# Editing a nanobody against a LytTR-type domain

The target is an HTH LytTR-type domain-containing protein from Paenibacillaceae: MMNVGLEERGVYEDLNPYETYFFKIGAHGLVCFHGRNYSIKQRLSAEQTSKLISDPRFYRISTNCYVNLTQVSEIRDNVVWFRDERHGIKTISVPRRNLEQLKRLIPSQRGKVTAGVN

The starting binder is a nanobody: DVQLVESGGGLVQPGGSLRLSCAASGFTISSLIMSWFRQAPGKEREFIGAIAGERGLPYYADSEKGRFTISRDNSKNTLYLQMNSLRPEDTAVYYCAAKYVATIDDDDDEPYWGQGTLVTVSS

Predicted starting complex, target first:
């Protein structure tokens, strides 16, 4: 199996999808998770995918792309920033139509932890 | 074709200063996330900081103690790392990295790396 993650950096295959920065759903249940030091493709069942996309931590920015609201560090213009002290920065650009809603969600989530997450 | 070439490394005495350069070709650095990393012998690669955007302000790892300054010159398509008050523990290979801002249509967010430039801080 060829893992597109960065195993040389000591990161384990123990993926927690709820700590990822954003993920993209591809064909046949193949989901690409983008975390602080990895980009890992995993095949999920329809049930697993449904549970993942239904979680309120994730906000849908396109048909197949979801951003983890709890991991966002900052939004500059139309670009979402995810920062890690050891591994640096990842970013994703967001369609303009989603931007205002996304900005509203992030301050409220970062300033007041949602009732379902505490 | 994209290429990053670091330069400016060398041997320097403790307390000294060095400025590293990273010349980019094949893309425009003002549209990218440009970063500095270092890797000391036997250690994992360590993030120093990054700069992005047209007016980009640098972001530094919290562990950075303010001795290093990241800047860029968009007209020369070059990223810089100014290192002051160097210590033996700063001895490492220093790498610049570039990555595109990810989009909803593009899954490629892997960095492009330079080959690195060695900095040795020794009496």
């Amino acid at each position: 199996m060829m893992n597109v993650g960065l195993e040389e950096r000591g990161v384990y295959e123990d993926l927690n999808p709820y700590e990822t920065y954003f993920f993209k759903i591809g064909a046949h249940g193949l989901v690409c998770f983008h975390g602080r030091n990895y980009s890992i493709k995993q095949r999920l069942s329809a049930e697993q995918t449904s549970k993942l996309i239904s979680d309120p931590r994730f906000y849908r920015i396109s048909t197949n792309c979801y951003v983890n609201l709890t991991q966002v560090s900052e939004i500059r213009d139309n670009v979402v920033w995810f920062r890690d002290e050891r591994h640096g920065i990842k970013t994703i650009s967001v369609p303009r139509r989603n931007l205002e809603q996304l900005k509203r969600l992030i301050p409220s989530q970062r300033g007041k932890v949602t009732a379902g997450v505490n | 074709d994209v290429q990053l070439v670091e330069s400016g490394g060398g041997l320097v005495q403790p307390g000294g200063s060095l400025r590293l350069s990273c010349a980019a070709s094949g893309f425009t650095i003002s549209s990218l996330i440009m970063s500095w990393f270092r890797q000391a012998p036997g250690k994992e690669r360590e993030f120093i900081g990054a700069i992005a955007g047209e007016r980009g302000l640098p972001y530094y790892a919290d562990s950075e103690k303010g001795r290093f300054t990241i800047s860029r010159d968009n007209s020369k398509n070059t990223l810089y790392l100014q290192m002051n008050s160097l210590r033996p523990e700063d001895t490492a290979v220093y790498y610049c990295a570039a990555k595109y801002v990810a989009t909803i249509d593009d899954d490629d967010d892997e960095p492009y790396w330079g080959q690195g430039t060695l900095v040795t801080v020794s009496s």

The site consists mostly of target strands, with hydrophobic residues such as Phe22, Trp81, Ile89 and Ile92 and basic ones such as Lys24, Arg76 and Lys90. Numbering runs sequentially along each chain, without an antibody scheme. From here on, residues belong to the binder unless marked as the target's.

Nothing here is measured; every structure and outcome is computed. Each variant is compared with the parent sequence, the best design so far.

## Variant 1

With phenylalanine in place of Tyr59 and valine in place of Glu110, is predicted binding tightened or loosened?

Prediction: Seemingly neither, so the parent sequence stays. In CDR2, Tyr59 lies against target Arg83 and Ile89. Phenylalanine keeps the latter contact and also meets target Glu74, Arg76 and Trp81, suggesting that the hydroxyl is dispensable. Position 110, in CDR3, makes no lasting contact either way.

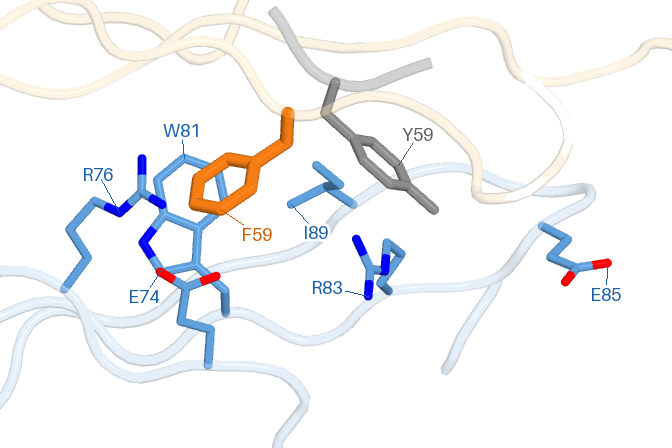
Phenylalanine (orange) in place of Tyr59 (gray), with target residues including Arg76, Trp81 and Ile89 in blue. The close-ups each come from a single predicted structure, whose polar contacts are dashed; the text goes by what most predictions agree on, which may be fewer bonds.

## Variant 2

What do methionine in place of Lys99 and valine in place of Thr103 do to binding?

Prediction: They leave computed binding about unchanged, and neither is kept. In CDR3, methionine gives up lysine's hydrogen bond to the target Ile89 backbone. Valine retains the backbone hydrogen bond from position 103 to target Lys24, and Ile104 adds another, which may compensate.

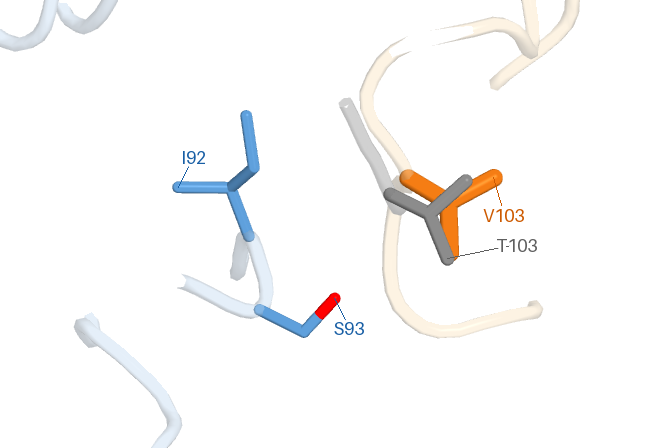
Valine in place of Thr103, with target Ile92 and Ser93.

## Variant 3

Suppose only variants that improve predicted binding are affordable. Does isoleucine in place of Ala50, with glutamine in place of Asp107, qualify?

Prediction: It does not; modelled binding falls sharply. In the parent sequence, Ala50 of CDR2 grazes target Ile89, and Asp107 of CDR3 forms a salt bridge with target Lys24. The variant cannot be placed reliably, so crowding and lost charge attraction are only possible explanations.

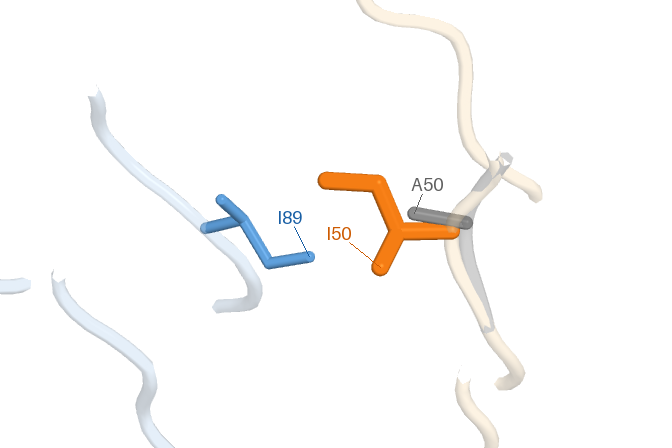
Isoleucine in place of Ala50, overlaid on the parent sequence's pose, with target Ile89.

## Variant 4

Consider aspartate in place of Thr103 and glutamine in place of Glu110. Do they raise, lower or preserve binding?

Prediction: They lower expected binding and are dropped. Thr103 reaches target Lys24 through its backbone, while Glu110 has no steady partner. The variant's pose is uncertain, so contacts cannot explain the loss.

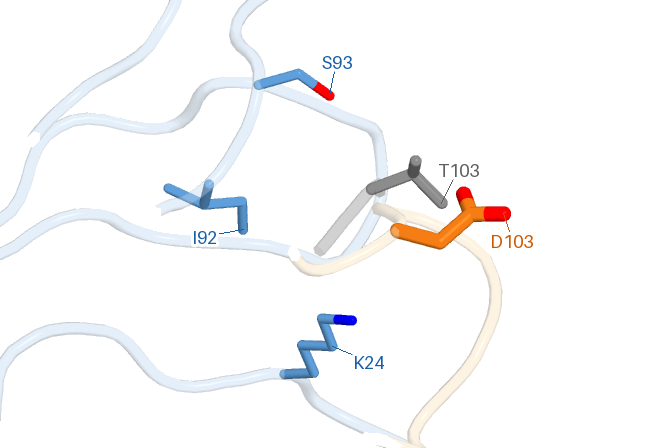
Aspartate in place of Thr103, with target Lys24, Ile92 and Ser93.

## Variant 5

With glycine in place of Ala52 and phenylalanine in place of Leu57, is binding tightened or loosened?

Prediction: Greatly tightened, as modelled, and this becomes the parent sequence. In CDR2, position 52 loses most of its contact with target Trp81, while position 57 goes from brushing target Arg76 to hydrogen bonding with it through the backbone. Ile33 gains packing against target Trp81 and Ile89, and Val101 against target Thr91. The loops may settle more closely, though neither edit can be credited alone.

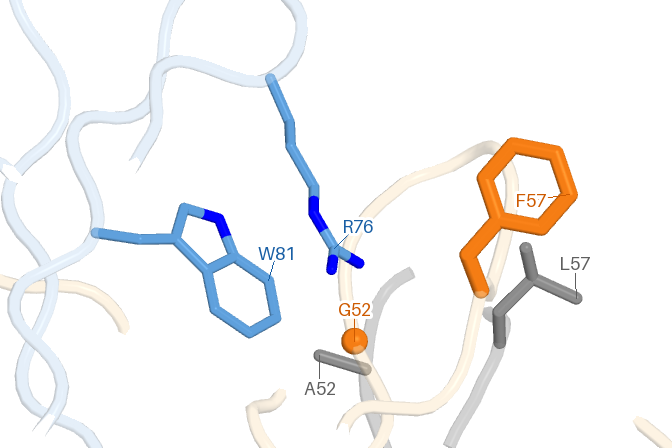
Glycine in place of Ala52 and phenylalanine in place of Leu57, with target Arg76 and Trp81.

## Variant 6

How do tyrosine in place of Ala102 and tryptophan in place of Thr103 affect binding?

Prediction: They severely impair computed binding and are discarded. Ala102 in CDR3 nestles against target Phe22 and Ile92 and pairs its backbone with target Thr91 and Ser93, while the Thr103 backbone bonds to target Lys24. Two large rings might disrupt this close fit, but there is no dependable pose to confirm it.

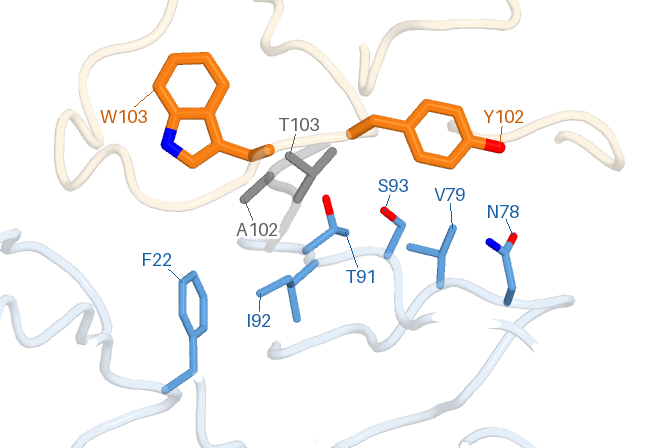
Tyrosine in place of Ala102 and tryptophan in place of Thr103, overlaid on the parent sequence's pose, with target Phe22, Thr91, Ile92 and Ser93.

## Variant 7

Does valine in place of Ile33, with tyrosine in place of Phe57, qualify as an improvement?

Prediction: It qualifies; predicted binding goes up, and both edits carry forward. In CDR1, the shorter valine still touches target Trp81 and Ile89 but leaves target Thr91. Tyrosine keeps the backbone hydrogen bond to target Arg76, and Gly52 adds another. A small shift of the loops may explain the gain.

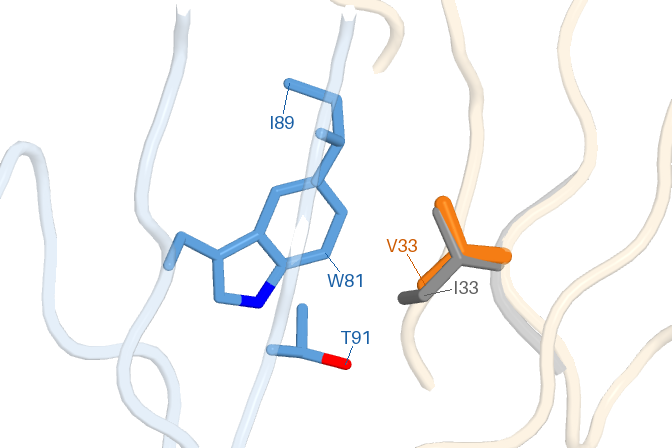
Valine in place of Ile33, with target Trp81, Ile89 and Thr91.

## Variant 8

Consider lysine in place of Val101 and tyrosine in place of Asp106. Is binding raised, lowered or preserved?

Prediction: Modelled binding is lowered greatly, so the parent sequence stands. Val101 in CDR3 rests on target Val79, Thr91, Ile92 and Ser93, and lysine keeps only the first. A long, charged side chain probably suits this patch poorly. Position 106, previously just skimming target Lys24, gains a backbone hydrogen bond to it without rescuing the variant.

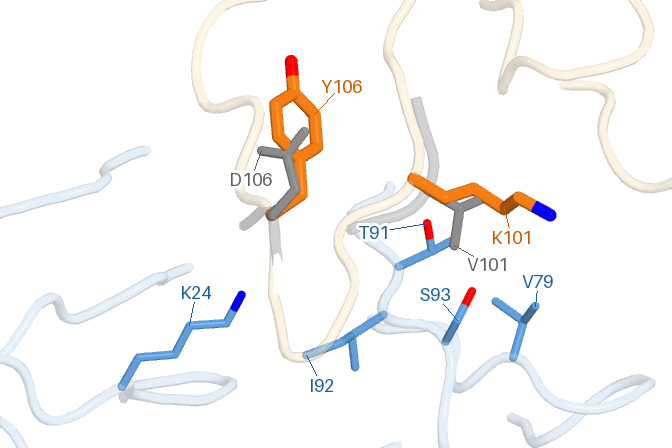
Lysine in place of Val101 and tyrosine in place of Asp106, with target Lys24, Val79, Thr91 and Ile92.

## Variant 9

With aspartate in place of Tyr59 and tryptophan in place of Asp109, does binding tighten or loosen?

Prediction: It is expected to loosen greatly, and neither edit stays. Asp109 in CDR3 hydrogen bonds to target His34 and Ser39 and forms a salt bridge with target Lys90, all of which tryptophan loses. Position 59 trades aromatic packing for a salt bridge with target Arg83. The broken polar network is a plausible cause, but the missing ring may matter too.

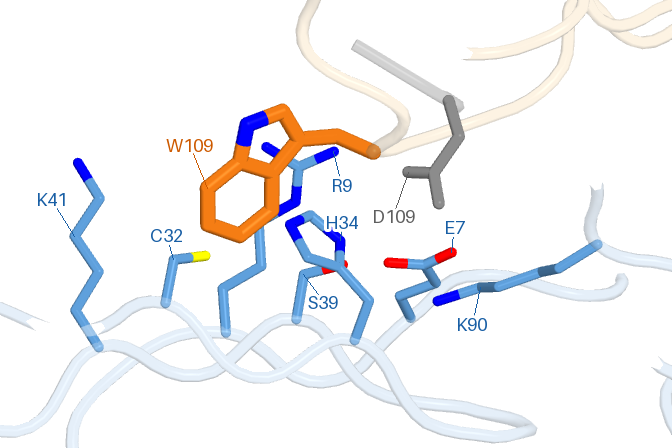
Tryptophan in place of Asp109, with target His34, Ser39 and Lys90.

## Variant 10

What happens to binding with alanine in place of Gly52 and tyrosine in place of Ala102?

Prediction: Computed binding is badly impaired, and the parent sequence remains. Alanine touches target Trp81 but lacks glycine's backbone hydrogen bond to target Arg76. Tyrosine keeps the strand pairing and reaches target His34, yet loses another hydrogen bond to target Ser93, while Ile104 leaves target Pro95. The ring may be displacing CDR3.

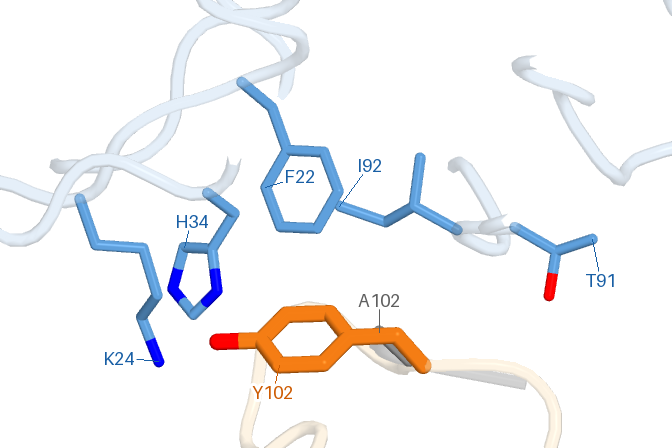
Tyrosine in place of Ala102, with target Phe22, His34 and Ile92.

## Variant 11

If only gains count, does phenylalanine in place of Tyr57, with valine in place of Ala102, make the cut?

Prediction: It does not; predicted binding goes down. Position 57 exchanges its backbone hydrogen bond to target Arg76 for packing against target Arg76 and Asn118. Valine retains alanine's contacts, so any cost of its branched side chain is not evident from them.

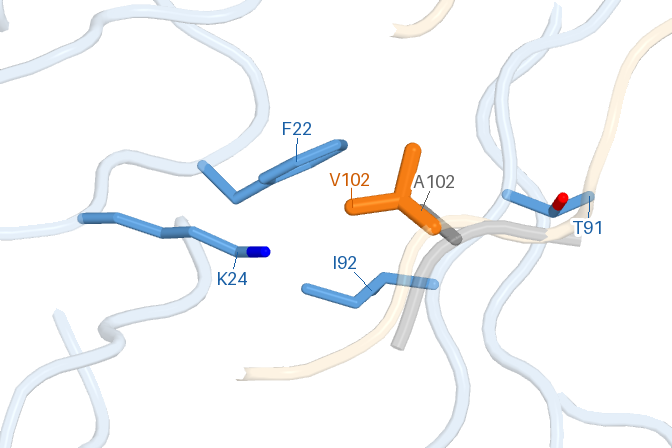
Valine in place of Ala102, with target Phe22, Thr91 and Ile92.

## Variant 12

Take histidine in place of Tyr57 and glycine in place of Asp107. Do they raise, lower or preserve binding?

Prediction: They lower modelled binding steeply and are set aside. Histidine keeps the backbone hydrogen bond to target Arg76. Asp107 lies against target Lys24 and hydrogen bonds to target His34, whereas glycine hardly reaches either. Ile104 and Asp105 also lose backbone bonds to target Lys24, suggesting that the aspartate helps anchor the loop.

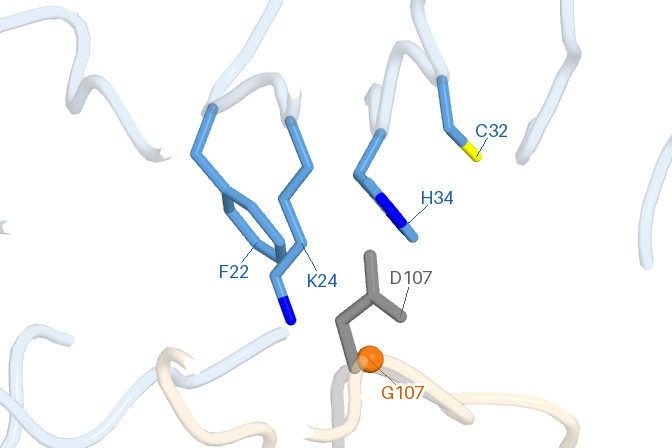
Glycine in place of Asp107, with target Lys24 and His34.

## Variant 13

With phenylalanine in place of Tyr57 and arginine in place of Lys99, is binding tightened or loosened?

Prediction: Tightened, by the look of the model, and this is the new parent sequence. Position 57 keeps its backbone hydrogen bond to target Arg76. Arginine preserves the bond to the target Ile89 backbone and adds packing against target Lys90. That contact may outweigh the repulsion between the two positive charges, although arginine is not tested alone.

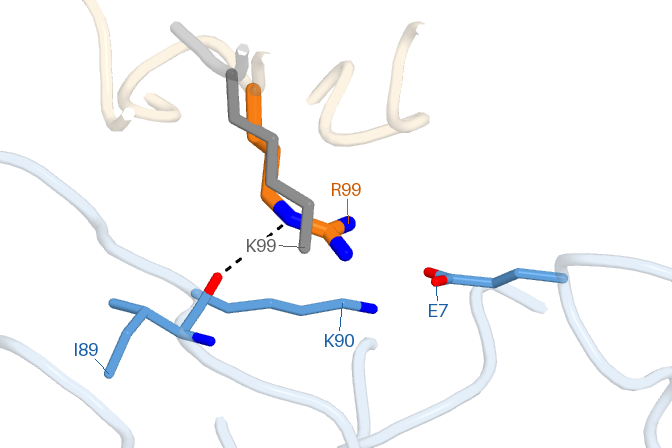
Arginine in place of Lys99, with target Glu7, Ile89 and Lys90.

## Variant 14

What do tyrosine in place of Phe57 and leucine in place of Ile104 do to binding?

Prediction: They impair expected binding and are not kept. In CDR3, leucine still meets target Ile61, Ser62 and Pro95 and adds target Cys65, but loses the backbone hydrogen bond to target Lys24. Position 57 loses its bond to target Arg76, and Asp107 leaves target His34. The extra packing seemingly fails to offset these losses.

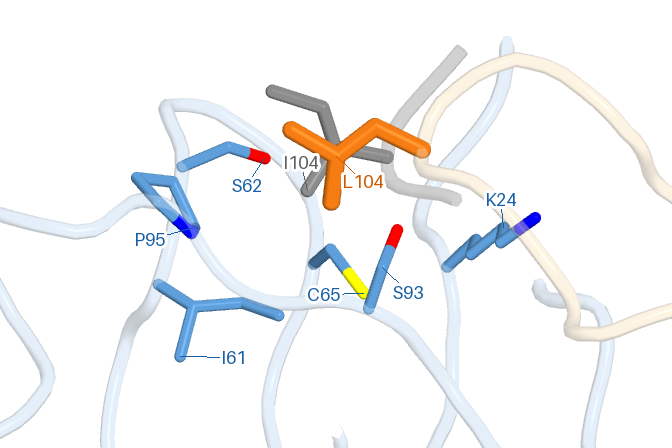
Leucine in place of Ile104, with target Ile61, Ser62, Cys65 and Pro95.

## Variant 15

On a budget reserved for improvements, does valine in place of Gly52, with serine in place of Arg55, qualify?

Prediction: It does not; computed binding is about flat. Valine trades the backbone hydrogen bond to target Arg76 for contact with target Trp81 and Ile89, perhaps an even exchange. Neither residue at position 55, in CDR2, engages the target steadily.

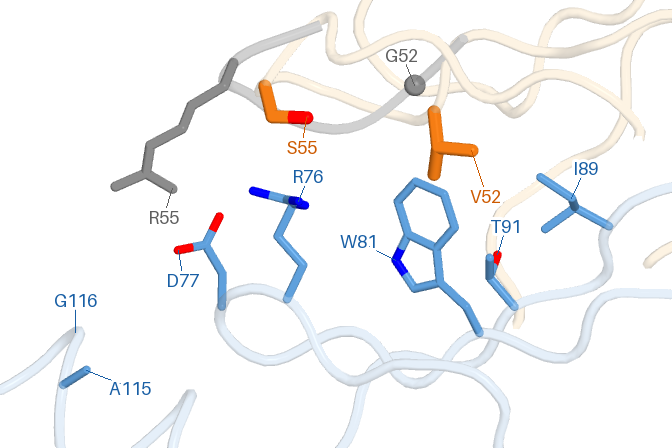
Valine in place of Gly52 and serine in place of Arg55, with target Arg76, Trp81 and Ile89.

## Variant 16

Consider glutamine in place of Arg99 and isoleucine in place of Ala102. Do they raise, lower or preserve binding?

Prediction: They lower predicted binding greatly, so the parent sequence holds. Glutamine still bonds to the target Ile89 backbone but no longer rests against target Lys90. Isoleucine loses the backbone pairing with target Thr91 and a hydrogen bond to target Ser93. Bulk at 102 may again disturb CDR3, though either edit could contribute.

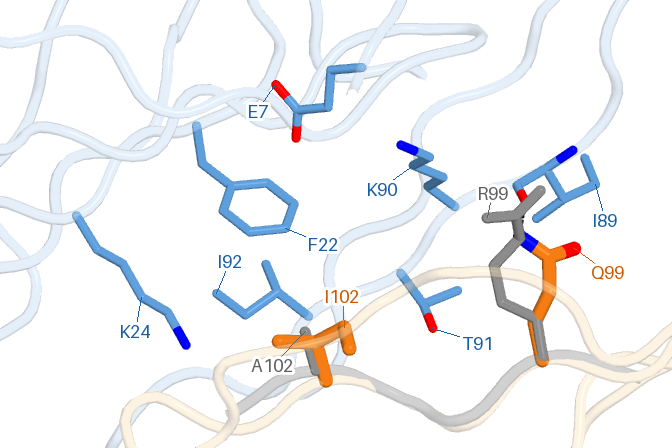
Isoleucine in place of Ala102 and glutamine in place of Arg99, with target Phe22, Ile89, Lys90 and Thr91.

## What this target wants from a binder

The best design overall is variant 13: DVQLVESGGGLVQPGGSLRLSCAASGFTISSLVMSWFRQAPGKEREFIGAIGGERGFPYYADSEKGRFTISRDNSKNTLYLQMNSLRPEDTAVYYCAARYVATIDDDDDEPYWGQGTLVTVSS

It is predicted to bind far better than the start, and carries valine in place of Ile33, glycine in place of Ala52, phenylalanine in place of Leu57 and arginine in place of Lys99.

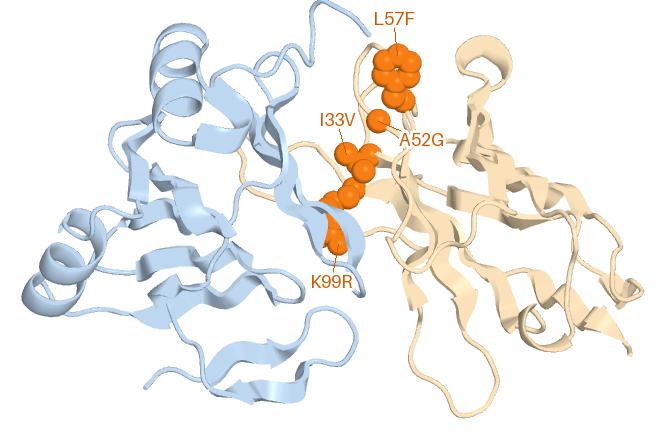
The final complex, with the target pale blue, the binder pale orange and side chains that differ from the start as orange spheres.

Because the edits come in pairs, preferences at single positions are inferences. The predictions favor a CDR3 that lies closely along target Thr91 to Ser93, with a compact hydrophobic Val101, a small Ala102, and Ile104 against target Ile61 and Pro95. They also favor aspartates at 107 and 109, facing target Lys24, His34 and Lys90. Arginine appears to suit 99, though methionine seems tolerated.

Around target Arg76, Trp81 and Ile89, the predictions favor valine at 33 and phenylalanine or tyrosine at 57 and 59. Glycine serves at 52, but valine appears acceptable. Framework residues Phe37, Phe47, Asp62 and Ser63 meet target Glu85 to Gly88 and remain untested.

The clearest thing to avoid is extra bulk at 102, since every variant that enlarges it loses predicted binding. The predictions also argue against lysine at 101, replacing the aspartate at 107 or 109, and gaining side-chain contacts at the expense of the hydrogen bonds that hold CDR3 in place.